The binder covers a patch of a putative NUDIX domain from Talaromyces marneffei, where a short stretch of helix lies beside exposed loops. The surface mixes charged glutamates with leucines, a proline and a histidine.

Target sequence: MAPEVRVGVGVFVLYSSQESSTNPRFVMGKRLNSHGSGTYALPGGHLEFGETPEDCAIREVLEETGLEISEPKFLTATNDYMPAEGKHYITLFMVCVRKNEEQVPQVLEPHKCESWDWVSWEDLKSATDEQNNARDNDVLERPLFLPLLNLARQRPETVPRIE

Starting design, a helical minibinder of 81 residues: SQKAKEAAAEQTIIQIANIIRDMYKSDNLDPEILRQQIVIVQGLIKEFPNSKTLQIMLKHLEKMLYEILPEAIEQQRRRNQ

Co-folded model of the target and the binder:
């Protein structure tokens, strides 16, 4: 059976509709018990058969965080080959805000995610630089899930924002 | 107040998440732990019947229980031998 490429969705849930155009804040969490366990990623998941990326984003954010979000907009995509884990994804990155900006993300799948935190685009770039410069024995404070790392490497000027 | 009740429910959700996460990290999957959390969430749903978060959490807990139950039954059977 030949290995297959799958489609994933990662969602930048921005802290507010009034975020900085150069340094927006968004939610990020630590993965558990799956490929990329121990790394930090956006809320998201697999695109299901017959599902649009917008519906996938709404569903995955709701299921993982309890957050209700605005209509998501497409940002970009990455090609994410993970040979050590036998995985290959095209990841679609979507951008949105919470419908209620006072709503707090909850850990609704604690077996798959340890925490949700608000981070900035500059924090993401700093974590990317640390990871790019790390030696084999270095301990990273915030190791990034590969699609998010690839986004920062391949699309450094593609800042998530609401237009 | 309603805000105080909501804050207490949020703290309970955090406590449940910690319990479940610790169970999975230790690889000590015990369906009784899940059943106890299900009961707690069902109680909160009675107080907050329109909470989507609590309904989602209940669905996830029930799915987790369904997924681990066959292995837990087999482990218990071996200990009883």
């Amino acid at each position: 059976m030949a290995p297959e490429v799958r489609v994933g969705v990662g969602v930048f849930v921005l802290y507010s509709s009034q975020e900085s155009s150069t340094n927006p804040r968004f939610v990020m969490g630590k993965r558990l018990n799956s490929h990329g366990s121990g790394t930090y990623a956006l809320p998201g998941g697999h695109l299901e058969f017959g599902e649009t990326p917008e519906d996938c984003a709404i569903r995955e954010v709701l299921e993982e965080t309890g957050l209700e979000i605005s209509e998501p907009k497409f940002l970009t995509a990455t090609n994410d080959y993970m040979p050590a884990e036998g995985k290959h994804y095209i990841t679609l990155f979507m951008v949105c805000v919470r419908k209620n900006e006072e709503q707090v993300p909850q850990v609704l799948e604690p077996h798959k995610c340890e925490s949700w935190d608000w981070v900035s685009w500059e924090d993401l770039k700093s974590a990317t630089d640390e990871q790019n410069n790390a030696r084999d024995n270095d301990v990273l404070e915030r190791p990034l899930f590969l699609p998010l790392l690839n986004l920062a490497r391949q699309r450094p000027e593609t800042v998530p924002r609401i237009e | 107040s309603q805000k105080a009740k909501e804050a207490a429910a949020e703290q309970t959700i955090i406590q449940i998440a910690n319990i479940i996460r610790d169970m999975y990290k230790s690889d000590n999957l015990d369906p009784e732990i899940l059943r106890q959390q299900i009961v707690i969430v069902q109680g909160l749903i009675k107080e907050f019947p329109n909470s989507k978060t609590l309904q989602i959490m209940l669905k996830h807990l029930e799915k987790m229980l369904y997924e681990i139950l066959p292995e837990a039954i087999e482990q218990q059977r071996r200990r009883n031998q």

All structures and binding changes here are computed by a structure prediction model, not measured. Each trial modifies the template, meaning the best design so far.

At the start, the binder's first helix rests on the target's Leu32, Pro110 and His111. Its third helix runs from target Leu62, Glu63 and Glu68 across the loop spanning Gln106 to His111. Below, replaced residues always belong to the binder, and the residues they touch belong to the target.

Trial 1 puts methionine in place of Ile20, which packs on Pro110, and asparagine in place of Lys52, which forms a salt bridge with Glu68. Predicted affinity is far lower, and the model finds no reliable placement for the binder. Asparagine lacks lysine's charge and methionine is floppier than isoleucine, so either could be responsible.

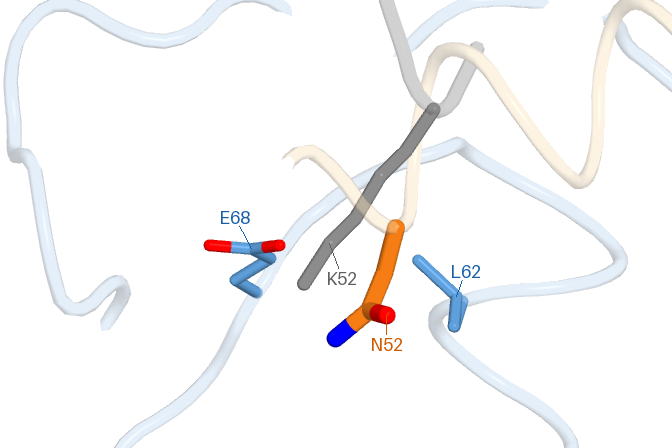
Asparagine in place of Lys52 near Leu62 and Glu68, with the old side chain gray, the new one orange and target residues blue. The close-ups each come from a single predicted structure, whose polar contacts are dashed; the text goes by what most predictions agree on, which may be fewer bonds.

Trial 2 tries histidine in place of Arg21, which lies against Leu32, and leucine in place of His60, which hydrogen-bonds to the Glu63 backbone and packs on Leu108 and Glu109. Computed binding drops sharply, leaving the pose uncertain. Leucine's side chain cannot make that hydrogen bond, though the shorter residue at 21 may also matter.

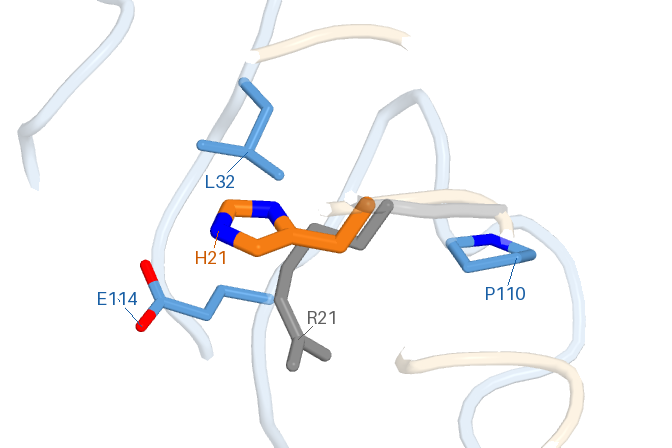
Histidine in place of Arg21, overlaid on the template's pose, with Leu32, Pro110 and Glu114.

In trial 3, glutamate in place of Arg21 changes the same Leu32 contact, alongside tyrosine in place of Met57, which only grazes Val107 and Leu108. The pair is predicted to impair binding severely, and no convincing complex forms. A negative charge near the target's Glu114 may be unwelcome, or the tyrosine too bulky.

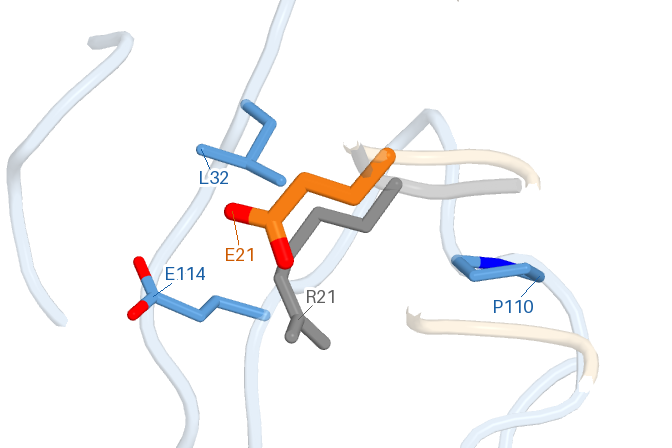
Glutamate in place of Arg21, overlaid on the template's pose, with Leu32, Pro110 and Glu114.

Trial 4 uses leucine in place of Ile20, over Pro110, and asparagine in place of Ser51, a loop residue with no lasting target contact. It is far inferior by the score, with no dependable pose. Leucine differs from isoleucine only in branching, so the fit on the proline may be exacting, unless the loop replacement disturbs the binder itself.

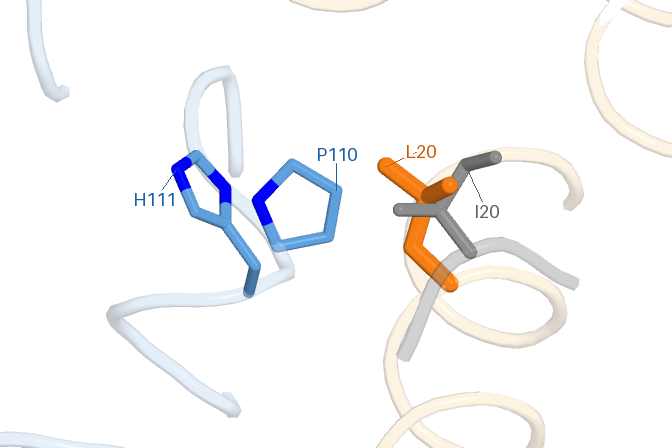
Leucine in place of Ile20, overlaid on the template's pose, with Pro110 and His111.

Trial 5 brings valine in place of Ala17, another neighbor of Pro110, and arginine in place of Thr53, which packs on Gln106 and Leu108. This is expected to reduce affinity greatly, and the binder's position becomes unclear. Both side chains grow, perhaps beyond the space available.

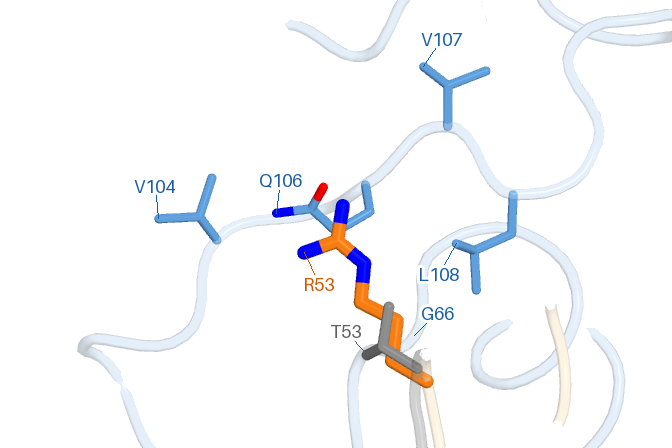
Arginine in place of Thr53, overlaid on the template's pose, near Gly66, Gln106 and Leu108.

Trial 6 has lysine in place of Tyr24, which rests on His111, and alanine in place of Thr53, beside Gln106 and Leu108. Computed binding falls steeply, without a credible pose. Losing an aromatic ring and trimming the threonine could each remove useful packing.

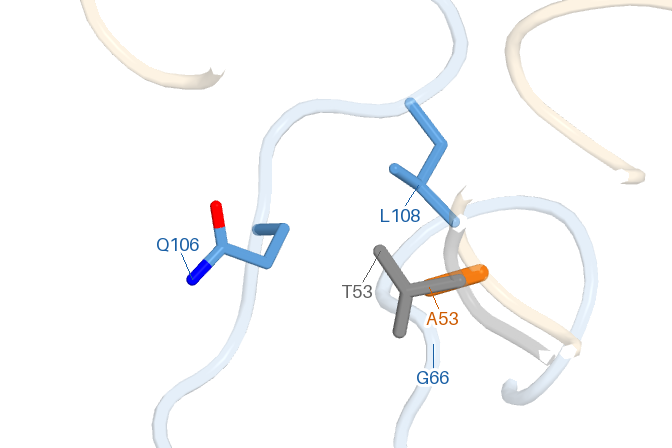
Alanine in place of Thr53, overlaid on the template's pose, with Gly66, Gln106 and Leu108.

Trial 7 combines methionine in place of Arg21, at Leu32, with threonine in place of Asp22, which has no regular partner. Predicted affinity is much lower, and the model cannot settle on a complex. Methionine should suit a leucine neighbor, so arginine's charge or reach may count, although threonine could also weaken the helix.

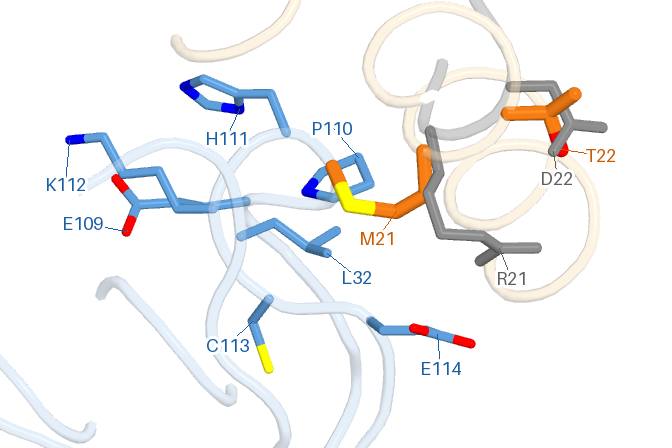
Methionine in place of Arg21 and threonine in place of Asp22, overlaid on the template's pose, near Leu32 and Glu109 through Glu114.

Trial 8 sets valine in place of Lys52, the partner of Glu68, and arginine in place of Met64, which packs on His111. The variant is far inferior by the score and has no trustworthy pose. It gives up a charge pair and adds charge at a packing site, both plausible costs.

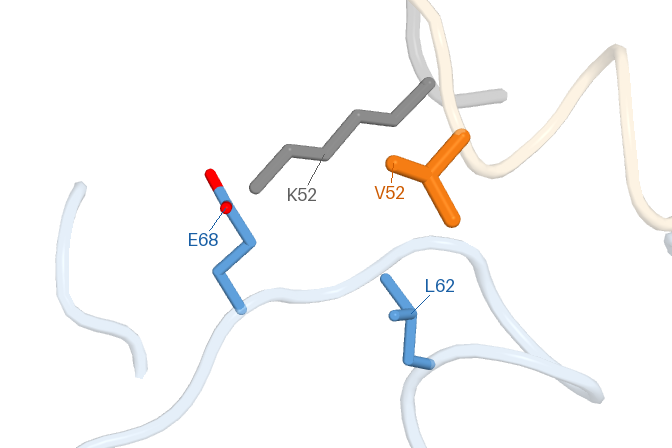
Valine in place of Lys52, overlaid on the template's pose, with Leu62 and Glu68.

Trial 9 introduces glutamine in place of Ala17, at Pro110, and valine in place of Ile56, which touches Leu62, Glu63 and Leu108. These are predicted to impair binding heavily, again leaving the placement unresolved. Glutamine may crowd the proline, while valine may fall short of the leucines.

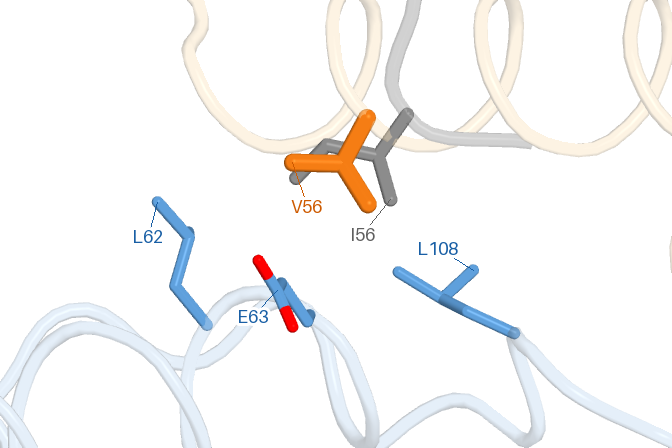
Valine in place of Ile56, with Leu62, Glu63 and Leu108.

Trial 10 puts arginine in place of both Tyr24, on His111, and Lys52, paired with Glu68. Computed binding goes down. The binder adopts a different pose, with salt bridges from Arg24 to Glu48 and from Arg52 to Asp55 and Glu71. These new charge pairs apparently do not make up for the original fit.

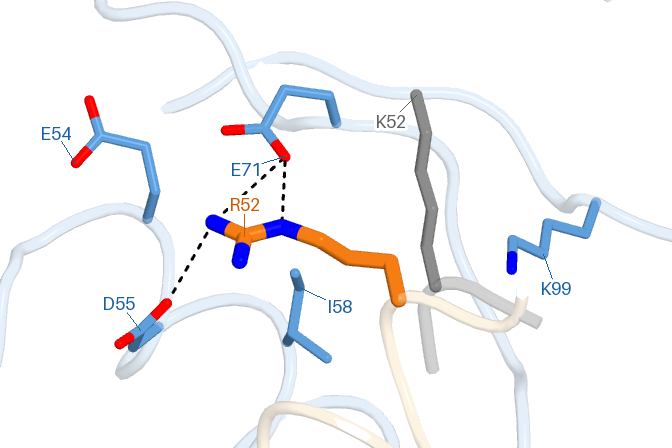
Arginine in place of Lys52, with the template overlaid on the new pose, near Asp55 and Glu71.

Trial 11 tests threonine in place of Glu10, which brushes Gln106, and glutamate in place of Ile73, which makes no consistent target contact. Predicted affinity is higher, and both replacements enter the template. Thr10 still only brushes Gln106 and Glu73 has no steady partner, while the binder's Lys25 gains packing on Glu114. The replaced residues' own contacts do not explain the gain.

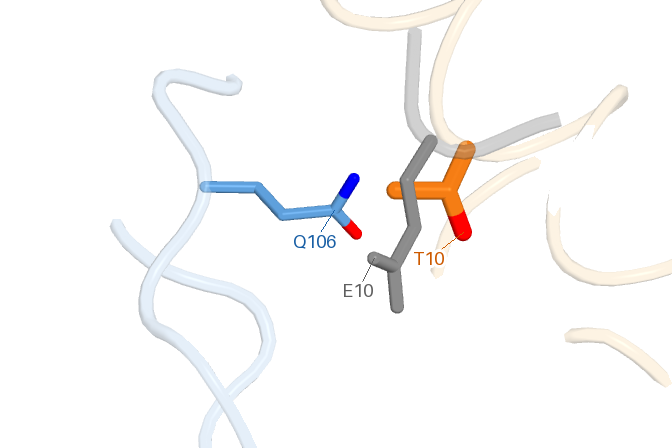
Threonine in place of Glu10, beside Gln106.

Trial 12 places arginine in place of Lys25, which packs on Leu32 and Glu114 and forms a salt bridge with the latter, and asparagine in place of Asp27, a loop residue without a steady contact. The pair is expected to enhance affinity greatly, and this variant becomes the template.

Neither new side chain holds on to the target, but the pose shifts. The binder's Ile14 now packs on Gln106, its Thr53 gains Leu62, and its Ala17 moves from Pro110 to Leu108. Its Arg21 leaves Glu114, and its Lys52 loses the salt bridge to Glu68. The benefit probably comes from this reseating, though neither replacement can be credited alone.

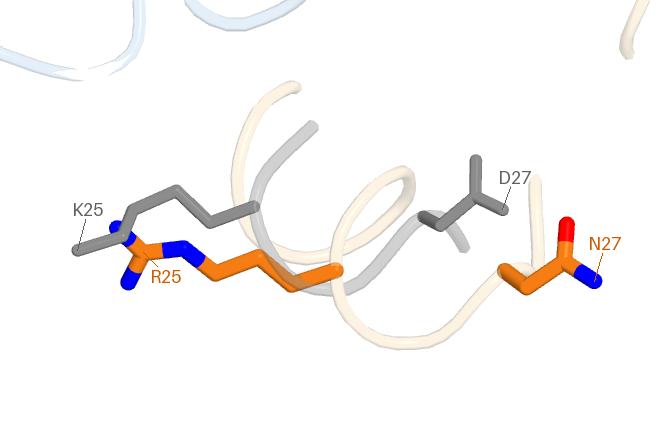
Arginine in place of Lys25 and asparagine in place of Asp27, with the previous template overlaid on the new pose and no target residue close enough to draw.

Trial 13 installs phenylalanine in place of Ala17, now on Leu108, and tyrosine in place of Arg21, now on Pro110. Computed binding plunges, and no clear pose emerges. Two rings one helical turn apart may keep the helix from lying close to the target loop.

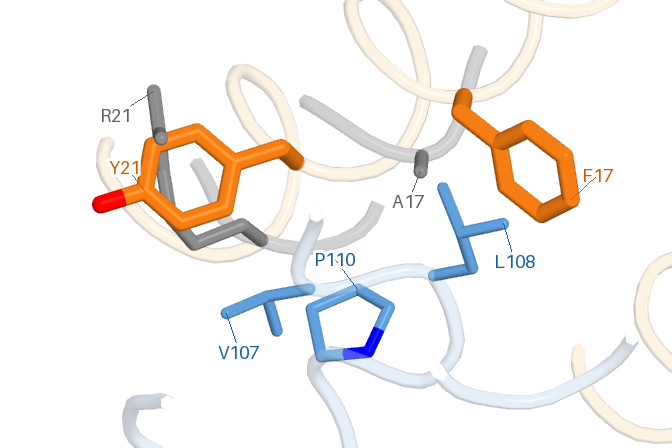
Phenylalanine in place of Ala17 and tyrosine in place of Arg21, with Val107, Leu108 and Pro110.

Trial 14 takes phenylalanine in place of Met64, which packs on Glu109 and His111, and methionine in place of Ile68, also on His111. The result is inferior by the score. Phe64 keeps His111 but loses Glu109, and Met68 makes no stable contact. Thinner packing around the histidine is a likely cause.

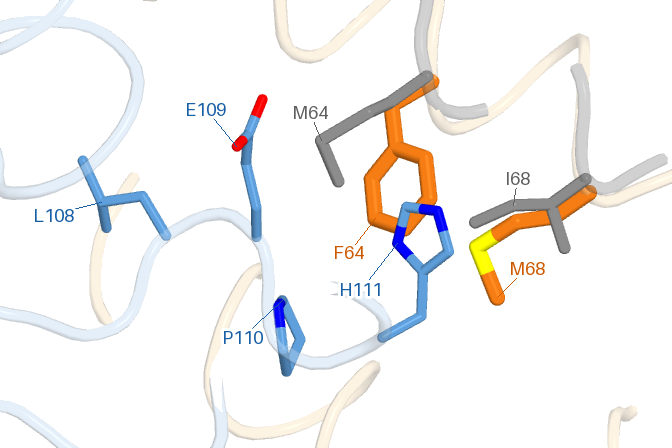
Phenylalanine in place of Met64 and methionine in place of Ile68, beside Leu108 through His111.

Trial 15 pairs tryptophan in place of Ala17, on Leu108, with asparagine in place of Met64, on Glu109 and His111. Predicted affinity is far lower. Yet Trp17 touches Leu108, Glu109 and Pro110, and Asn64 both packs on and hydrogen-bonds to His111. Position 64 loses Glu109, however, and the binder's Thr53 stops packing on Glu68, so the added contacts may come at the expense of the wider fit.

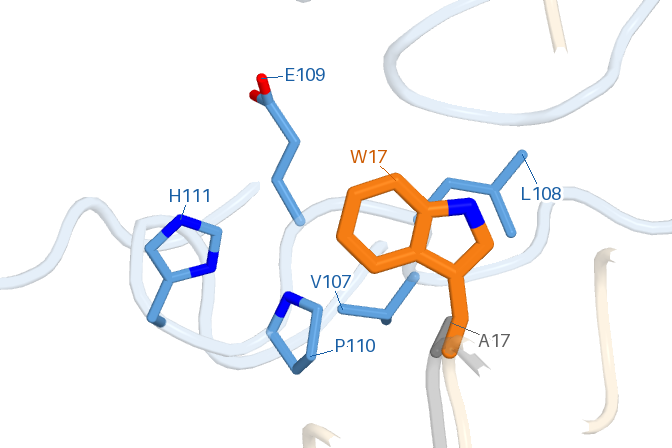
Tryptophan in place of Ala17, with Val107 through His111.

Trial 16 offers methionine in place of Ile20, on Pro110, and phenylalanine in place of Met64, on Glu109 and His111. This is predicted to impair binding strongly. Met20 hardly reaches Pro110, while Phe64 packs on Pro110 and His111. The same phenylalanine accompanied a smaller loss in trial 14, which suggests that isoleucine's fit on the proline matters.

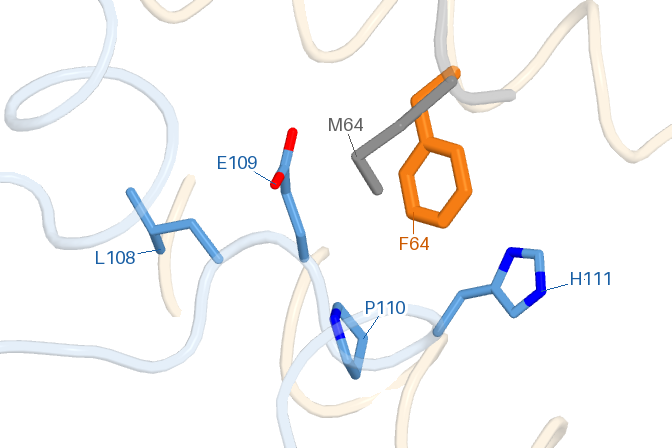
Phenylalanine in place of Met64, with Leu108 through His111.

Trial 17 has arginine in place of Met64 and threonine in place of Ile68, the two third-helix residues against His111. Computed binding goes far down, and the pose cannot be assigned with confidence. Both replacements are more polar, which probably strips the histidine of its hydrophobic cover.

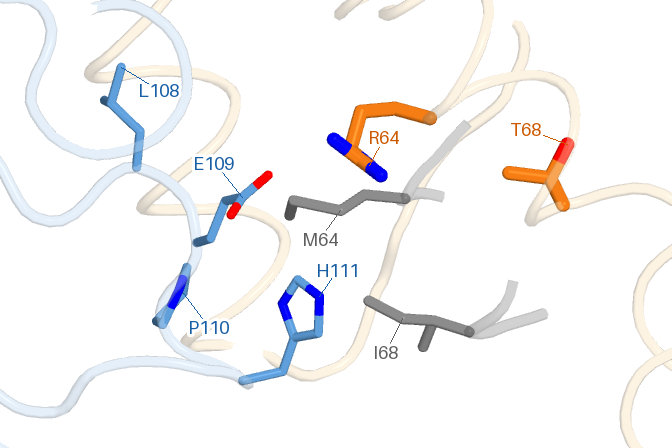
Arginine in place of Met64 and threonine in place of Ile68, near Leu108 through His111.

Trial 18 puts arginine in place of Ile14, which packs on Gln106, and in place of Thr53, which packs on Leu62 and Glu68 and hydrogen-bonds to the latter. The changes are expected to reduce affinity substantially. Arg14 only skims Gln106, and Arg53 hydrogen-bonds to that glutamine instead of Glu68.

The pose shifts, returning the binder's Ala17 from Leu108 to Pro110 and its Arg21 to Leu32, while its Thr10 backbone gains a hydrogen bond to Gln106. Its Met57 loses Leu62, and its His60 loses a hydrogen bond to Glu109. The long side chains seem to undo much of the reseating from trial 12.

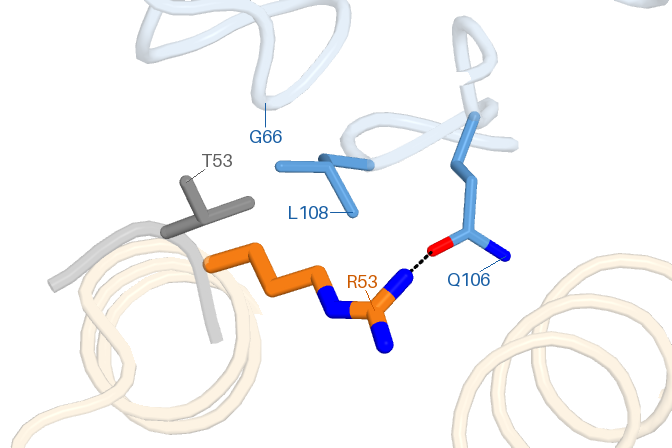
Arginine in place of Thr53, with the template overlaid on the new pose, near Gly66, Gln106 and Leu108.

The best design overall comes from trial 12 and carries Thr10, Arg25, Asn27 and Glu73. Its interface is modelled with confidence, and its predicted affinity is far higher than that of the start.

Final sequence: SQKAKEAAATQTIIQIANIIRDMYRSNNLDPEILRQQIVIVQGLIKEFPNSKTLQIMLKHLEKMLYEILPEAEEQQRRRNQ

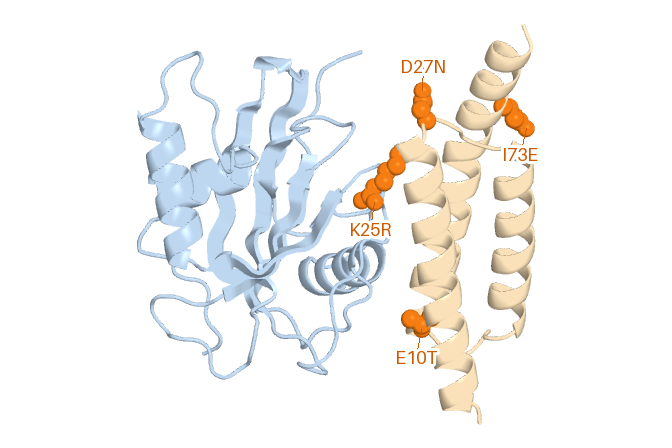
The final complex, with the target pale blue, the binder pale orange and side chains that differ from the start as orange spheres.

For this target, the predictions favor close, largely hydrophobic packing from two helices. On the binder's first helix, that means Ile14 on Gln106, a small Ala17 on Leu108, branched Ile20 and long Arg21 on Pro110, and aromatic Tyr24 on His111. On the third, Ile56 and Met57 cover Leu62, while Met64 and Ile68 pack on His111. Polar side chains serve at two spots, with Thr53 hydrogen-bonding to Glu68 and His60 to Glu109.

Because every replacement came paired with another, these preferences remain inferences. The predictions argue against enlarging position 17, reshaping 20, substituting 21 or 53, and putting polar side chains in place of those around His111. They also give little reason to chase salt bridges, since the favored pose gives up those to Glu68 and Glu114. The replacements they favor lie at or beyond the rim of the interface and leave its central side chains intact.